Nanobody design against the UPF0235 protein H3C57_05075

An arginine in a loop near the target's C-terminus is the landmark of this site, offering a positive charge, hydrogen-bond donors and a long stem to lie against. The target is the UPF0235 protein H3C57_05075 from Gammaproteobacteria, possibly one domain of it, and the binder is a 116-residue nanobody. All structures and effects on binding described here are computed, and none has been checked by experiment.

Target sequence: MAARPELLCGRWENDCLVLPVRVRARTRRLELGAPRAGRLQLSLTAPPLDGRANAQAQELLADHFGVNASRISLVQGASSRDKLFRIDAPSRLPPQLLQA

Starting nanobody: EVKLVESGGGLVQPGGSLRLSCAASGSISSFLTMGWYRQTPGKQRDLVADIISGGSTIYGDSVKGRFTISRDNTKNTVYLQMNSLKPEDTAVYYCYGFSPSLQIYWGQGTQVTVSS

A model of the two together, with the target as the first chain:
């Protein structure tokens, strides 16, 4: 069976995944969590200062989507906990986005 | 048409080992990622392990240290070596592949049962 995957959040825009996230900074561990209210939950250890949280979010997403961080861009929400990332041609999809 | 075919499932005693294989057939040149999910009745599928073509792997927490995933890119085949099996590993194991055209392919599943 083959299909473009139904994702629990986010949408495909050509070969890019447009992904809404909610960020929590200064947590005890770096973690990609389950979606809630249409947003993938990210726990970040970095402080929410000087773009550090944004950079860490980019790296976390890169690891989970199997791409270089250069394929991930922050489209909206640089100063907000609610962010929109664009992931160009992911090589891997984290299980948190896949339906059972 | 691309088809994923699992093999190697079965019944095994606790502490035993099994090796699952999953081969892709049909007109596809390669997968970006191949791997395994498992499902018990009434629950969602859980990631067991996956591996990208470059060799980077991810394992589910409950199988780390006991399971080893590998792939043969020339055969479009992924393997799962399952050691130190526990009753909790009993599930239907589904192979999957993620293609460059951003499609997921699922196998039909193979039953693994760990029981004394």
């Amino acid at each position: 069976m083959a299909a473009r995957p139904e994702l629990l959040c986010g949408r495909w825009e050509n070969d890019c995944l447009v992904l809404p996230v909610r960020v929590r900074a200064r947590t005890r561990r770096l973690e990609l969590g389950a979606p809630r209210a249409g947003r993938l939950q990210l726990s970040l250890t970095a402080p929410p200062l000087d773009g550090r949280a944004n950079a860490q979010a980019q790296e976390l997403l890169a690891d989970h989507f199997g791409v270089n961080a250069s394929r991930i861009s922050l489209v909206q929400g640089a100063s907000s906990r609610d962010k929109l990332f664009r992931i160009d041609a992911p090589s891997r999809l984290p299980p948190q986005l896949l339906q059972a | 048409e691309v088809k994923l075919v699992e093999s190697g499932g079965g019944l095994v005693q606790p502490g035993g080992s099994l090796r699952l294989s999953c081969a892709a057939s049909g007109s596809i040149s390669s997968f970006l990622t191949m791997g395994w999910y498992r499902q018990t009745p009434g629950k969602q599928r859980d990631l067991v392990a996956d591996i990208i073509s470059g060799g980077s792997t991810i394992y589910g927490d409950s199988v780390k240290g006991r399971f080893t995933i590998s792939r043969d890119n020339t055969k479009n085949t992924v393997y799962l070596q399952m050691n130190s099996l526990k009753p909790e590993d009993t599930a239907v194991y589904y192979c999957y592949g993620f293609s460059p055209s951003l499609q997921i392919y699922w196998g039909q599943g193979t039953q693994v049962t760990v029981s004394s």

Numbering runs sequentially along each chain, without an antibody scheme. That arginine is the target's R92. At the start, the nanobody's CDR2 surrounds it with D50, I52, S56 and I58, while L32 and T33 of CDR1 meet the target's S91. CDR3 lies along the target's N-terminal stretch and reaches its W12, L93 and L98. Framework residues Y37 and L47 rest on the target's P95. Each trial makes one or more swaps in the nanobody and is compared with the working design, the best one so far.

Trial 1 makes T33S+I58K, and predicted affinity rises. In CDR1, serine keeps threonine's hydrogen bond to the backbone of the target's S91 and also touches R92. In CDR2, lysine lies against the target's R92 as isoleucine did, but extends to a salt bridge with D63 on a target helix. That charge pair is a plausible source of the gain, though the swaps are not tested apart. Both enter the working design.

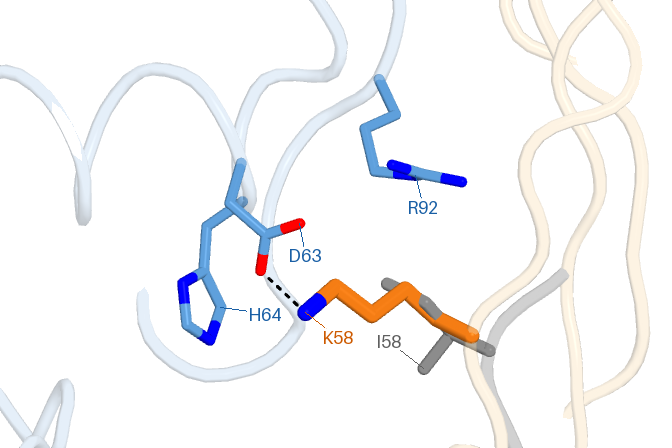
I58K near the target's D63, H64 and R92, with the old side chain gray, the new one orange and target residues blue. Dashes in these pictures mark polar contacts in a single prediction; the description keeps to bonds found in a majority of the models.

Trial 2, S56N+I104Y, raises predicted affinity. S56 in CDR2 bonded to the target's R92 through its backbone, and the asparagine also hydrogen-bonds to that arginine. In CDR3, tyrosine covers the same nonpolar target patch as isoleucine (P5, L93 and L98) and pairs backbone to backbone with the target's A3. Nearby, the nanobody's L102 gains the target's P90, and its Q103 gains R4. The larger ring may seat the loop better, but the credit is shared, and both swaps are kept.

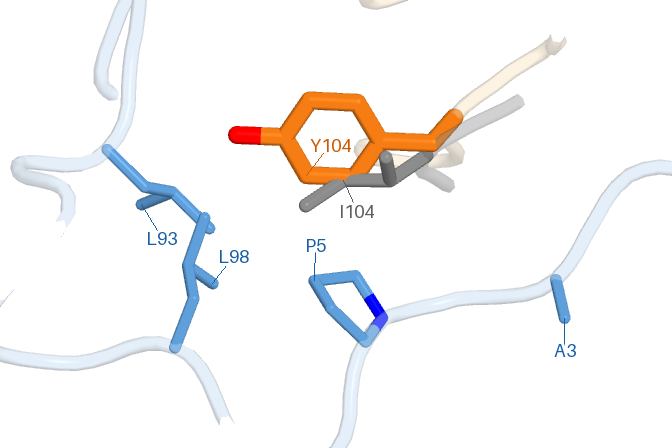
I104Y with the target's A3, P5, L93 and L98.

In trial 3, Q103G sends predicted affinity sharply down. This CDR3 glutamine lay along the target's A2, A3 and R4, and with glycine the complex cannot be modeled with confidence. Removing the side chain probably costs surface contact and loosens the loop. Q103 stays.

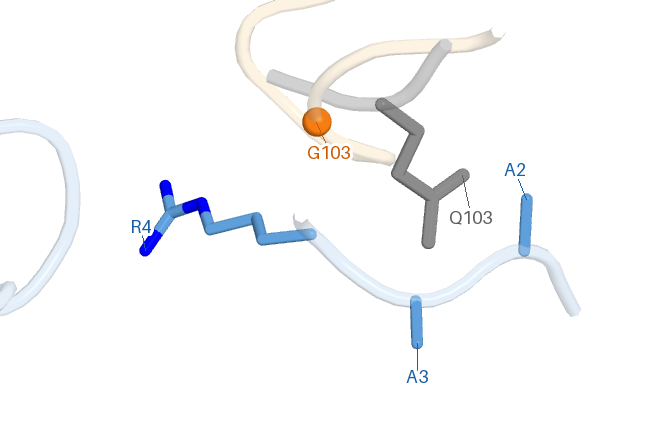
Q103G beside the target's A2, A3 and R4.

Trial 4 tries L32Q+D50W, and predicted affinity falls steeply. Leucine touched the target's S91, and aspartate formed a salt bridge with its R92. The variant has no reliable placement, so its contacts are unknown. A bulky, neutral tryptophan cannot replace that charge pair, which makes it the likelier culprit, though neither swap is isolated. Both are dropped.

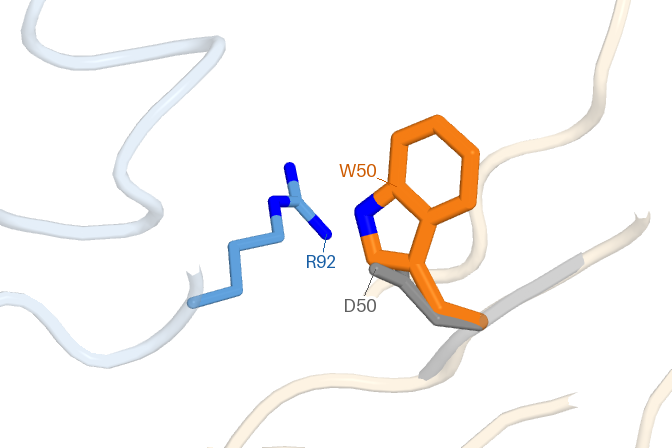
D50W and the target's R92, with the variant laid onto the earlier design's pose.

With I52T+K58R in trial 5, predicted affinity falls. The smaller threonine in CDR2 still meets the target's R92 but gives up isoleucine's contact with G66. Arginine at 58 loses lysine's salt bridge to the target's D63 and hydrogen-bonds to the L93 backbone instead, with its positive charge close to R92. Keeping the charge does not seem to be enough when it points toward a like charge. The working design is unchanged.

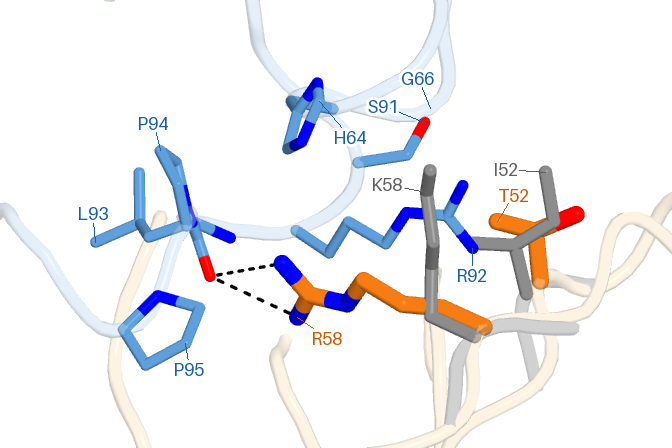
K58R and I52T around the target's G66, R92 and L93.

Trial 6 combines L102S+Y105K in CDR3, and the fall in predicted affinity is large. Leucine sat among the target's R4, W12, D15 and P90, while tyrosine rested on its A2. No dependable binding arrangement emerges for the variant. Serine is much smaller than leucine and lysine lacks tyrosine's flat face, so either could weaken the loop's hold. Neither is kept.

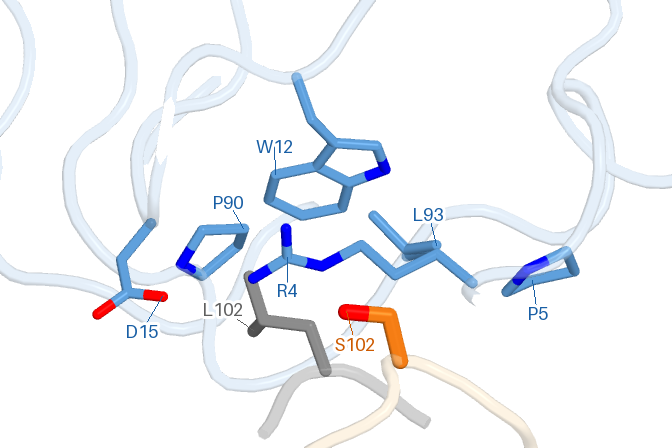
L102S among the target's R4, W12, D15 and P90.

Trial 7 tests L102R alone, and predicted affinity drops a long way. Arginine still touches the target's R4 and W12, adds A89 and hydrogen-bonds to the P90 backbone, but loses leucine's contact with D15. The nanobody's framework Q44 also leaves the target's A100. A compact nonpolar group seems to suit this spot better than a long charged one, even with the added hydrogen bond. L102 stays.

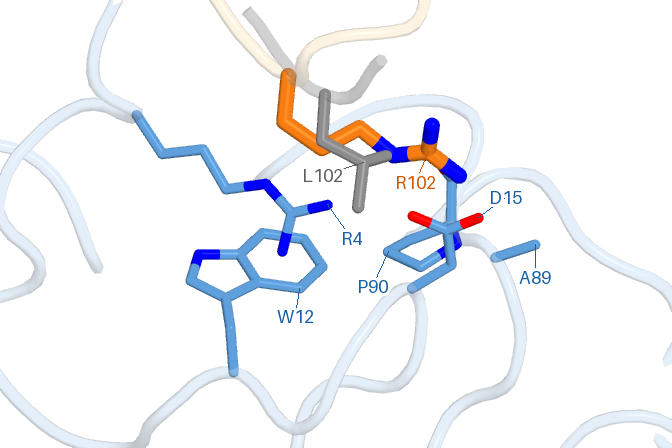
L102R with the target's R4, W12, D15, A89 and P90.

Predicted affinity falls in trial 8, which makes S33R+Q103E. Where serine bonded to the target's S91 backbone, arginine bonds to S91 and the G66 backbone, but crowds a positive charge against R92. Glutamate retains only the target's A3 from glutamine's A2 to R4 stretch. The whole nanobody shifts: its Y37 gains the target's L93 and L98, and its Q44 moves from A100 to Q96, while its L32 and I52 lose S91 and G66 respectively. The new contacts apparently do not repay the repulsion and the losses, and the pair is dropped.

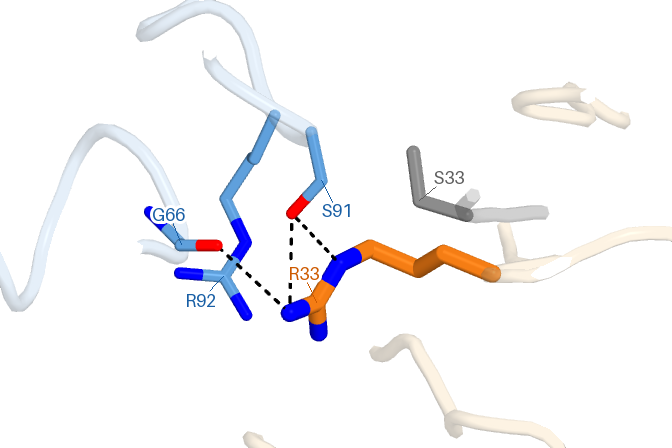
S33R beside the target's G66, S91 and R92.

Trial 9, K58N+F98W, lowers predicted affinity greatly. The short, neutral asparagine loses the salt bridge to the target's D63 and only grazes R92. In CDR3, phenylalanine lay across the target's S91, R92 and L93. Tryptophan leaves R92, spreads to P5 and W12 and bonds to the P90 backbone, while the nanobody's L102 loses P90. The larger ring may crowd its neighbor, but its effect cannot be separated from the lost charge pair. Neither swap is kept.

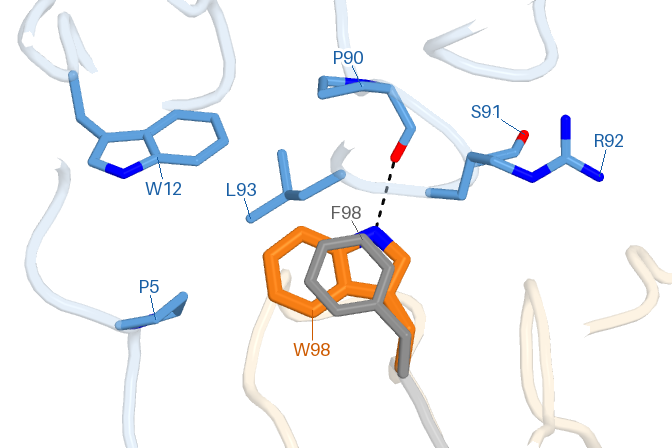
F98W among the target's P5, W12, P90, S91, R92 and L93.

For Y105A in trial 10, predicted affinity falls heavily. Tyrosine touched the target's A2, whereas alanine holds no lasting contact. The nanobody's Q103 and Y104 gain hydrogen bonds to the target backbone at A2 and L93, but over in CDR2, I52 loses the target's G66 and R92, and N56 loses its bond to R92. The ring may therefore help position the whole binding face, beyond its own modest contact. Y105 stays.

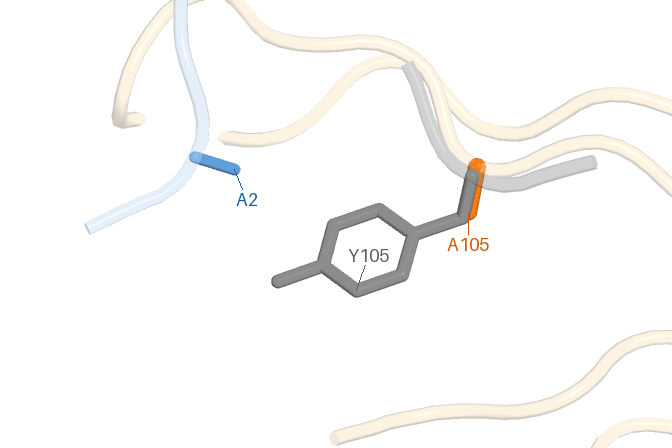
Y105A next to the target's A2.

Trial 11 brings L32I+L102F and a steep fall in predicted affinity. Isoleucine touches the target's S91 as leucine did, and phenylalanine keeps all of leucine's target neighbors while adding A89. The backbone bonds from the nanobody's Q103 and Y104 seen in trial 10 reappear, but its I52 and N56 again let go of the target's R92, and its Q44 leaves A100. Extra bulk in CDR3 may unseat CDR2, though the branched isoleucine could contribute. Both are dropped.

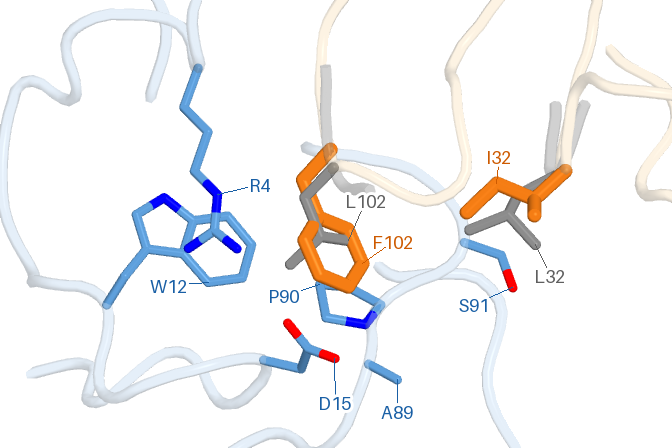
L102F and L32I with the target's R4, W12, D15, A89, P90 and S91.

Trial 12 pairs D50E+Y104H, and predicted affinity is far lower. Aspartate held the target's R92, and tyrosine covered its P5, L93 and L98 while pairing with the A3 backbone. The variant yields no trustworthy complex. Glutamate preserves the charge but adds length, and histidine is smaller and more polar than tyrosine. This trial cannot divide the cost between them, and neither is kept.

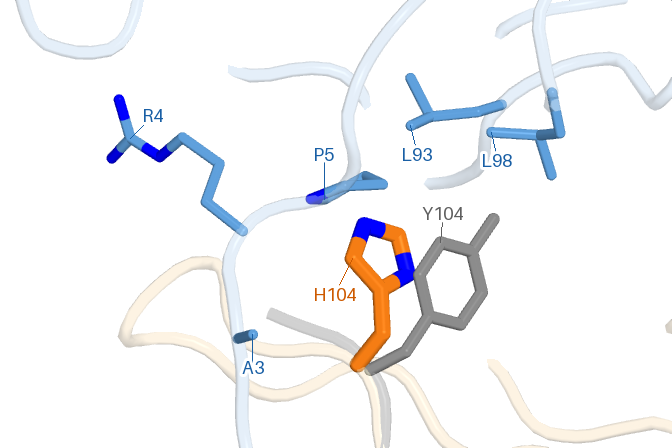
Y104H near the target's A3, P5, L93 and L98, with the variant laid onto the earlier design's pose.

In trial 13, F98I makes predicted affinity fall sharply. Phenylalanine spanned the target's S91, R92 and L93, and with isoleucine the nanobody's position becomes uncertain. Both side chains are nonpolar, so the size and flat shape of the phenyl ring probably matter here. F98 stays.

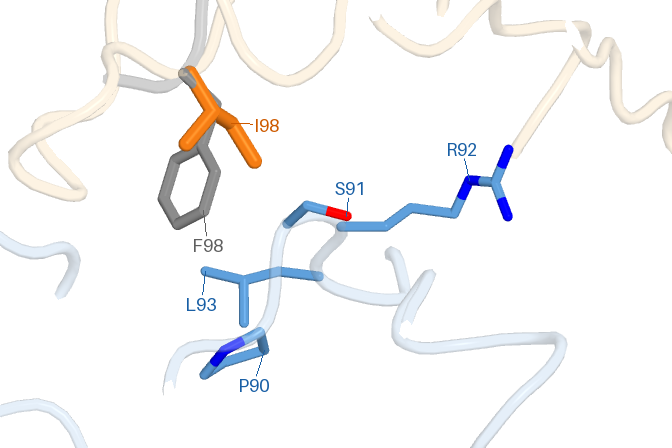
F98I against the target's P90, S91, R92 and L93.

Trial 14 makes Y104H by itself, with a large fall in predicted affinity. Histidine keeps only the target's P5, losing L93, L98 and the backbone pairing with A3. The nanobody's S101 and Q103 also release the target's R4, and its L102 releases P90. A small polar ring seems unable to anchor CDR3 on this nonpolar patch. Y104 stays, and since this swap is costly alone, trial 12 says little about D50E.

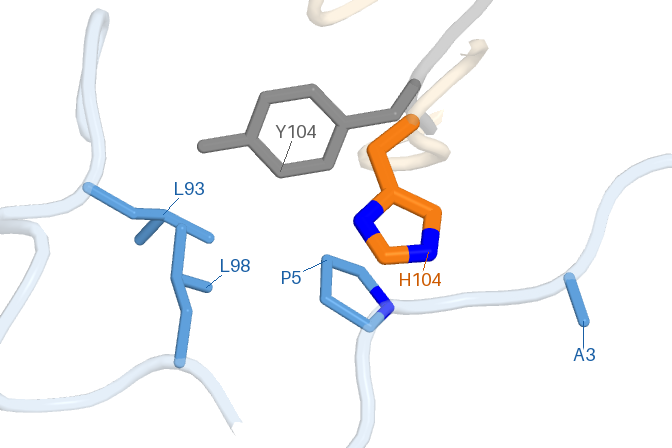
Y104H with the target's A3, P5, L93 and L98.

Trial 15 tries L32N, and predicted affinity rises. Asparagine in CDR1 touches the target's S91 just as leucine did, so the contacts do not explain the gain. A small polar side chain may be more comfortable beside that serine, but this is conjecture. N32 joins the working design.

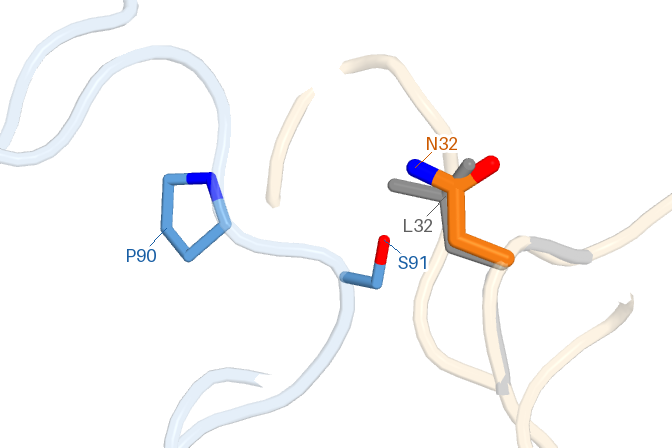
L32N beside the target's P90 and S91.

Trial 16 repeats L102R, now with N32 present, and predicted affinity falls. This time arginine touches the target's W12, forms a salt bridge with D15 and bonds to the N14 backbone, while the nanobody's I52 gains S91. However, the arginine gives up leucine's contact with the target's P90 and brings its charge close to R4. Even a salt bridge does not appear to make up for leucine's fit, so L102 stays.

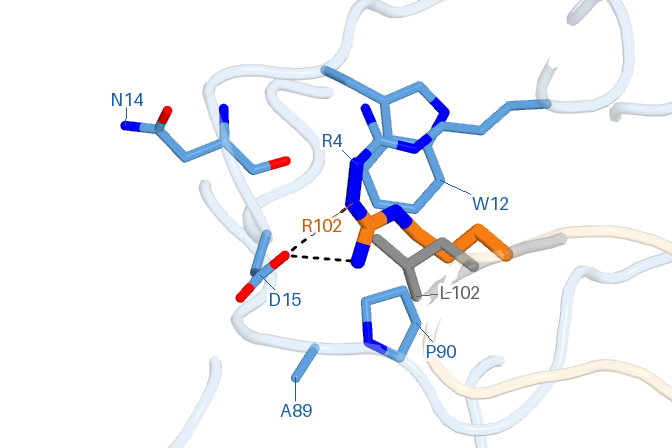
L102R among the target's R4, W12, N14, D15 and P90.

The best design overall comes from trial 15 and carries L32N+T33S+S56N+I58K+I104Y. Its predicted affinity is far above that of the start, and its interface is modeled with confidence.

Final nanobody: EVKLVESGGGLVQPGGSLRLSCAASGSISSFNSMGWYRQTPGKQRDLVADIISGGNTKYGDSVKGRFTISRDNTKNTVYLQMNSLKPEDTAVYYCYGFSPSLQYYWGQGTQVTVSS

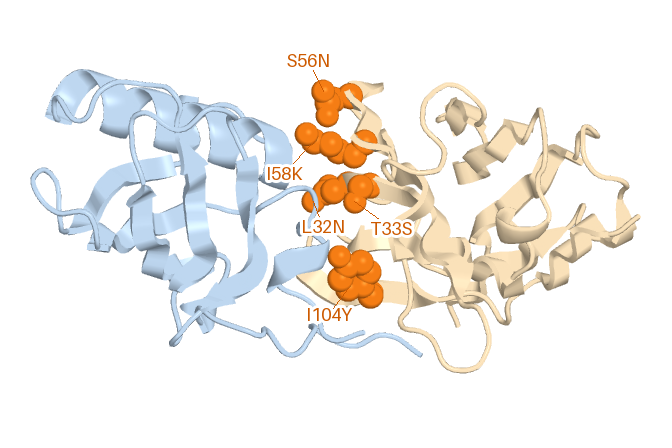
The whole final complex, with the target pale blue, the nanobody pale orange and side chains that differ from the start shown as orange spheres.

The predictions favor a binder that holds the target's R92 loop and its N-terminal stretch together. Around R92, they favor aspartate at nanobody position 50 for the salt bridge, isoleucine at 52, a hydrogen-bonding asparagine at 56 and a lysine at 58 that reaches the target's D63, although these positions were only varied alongside others. Small polar residues at 32 and 33 suit the target's S91. In CDR3, the preferred side chains are phenylalanine at 98, leucine at 102 beside the target's W12, glutamine at 103, tyrosine at 104 over the target's P5, L93 and L98, and tyrosine at 105. The framework contacts with the target's P95 persist but were never varied.

The predictions argue against placing arginine next to the target's R92 or R4, trimming the side chains at nanobody positions 103 and 105, and replacing the rings at 98 and 104 with smaller groups. They also warn against judging a swap by its new contacts alone, since variants that add hydrogen bonds in CDR3 while loosening CDR2's grip on the target's R92 are predicted to bind much more weakly.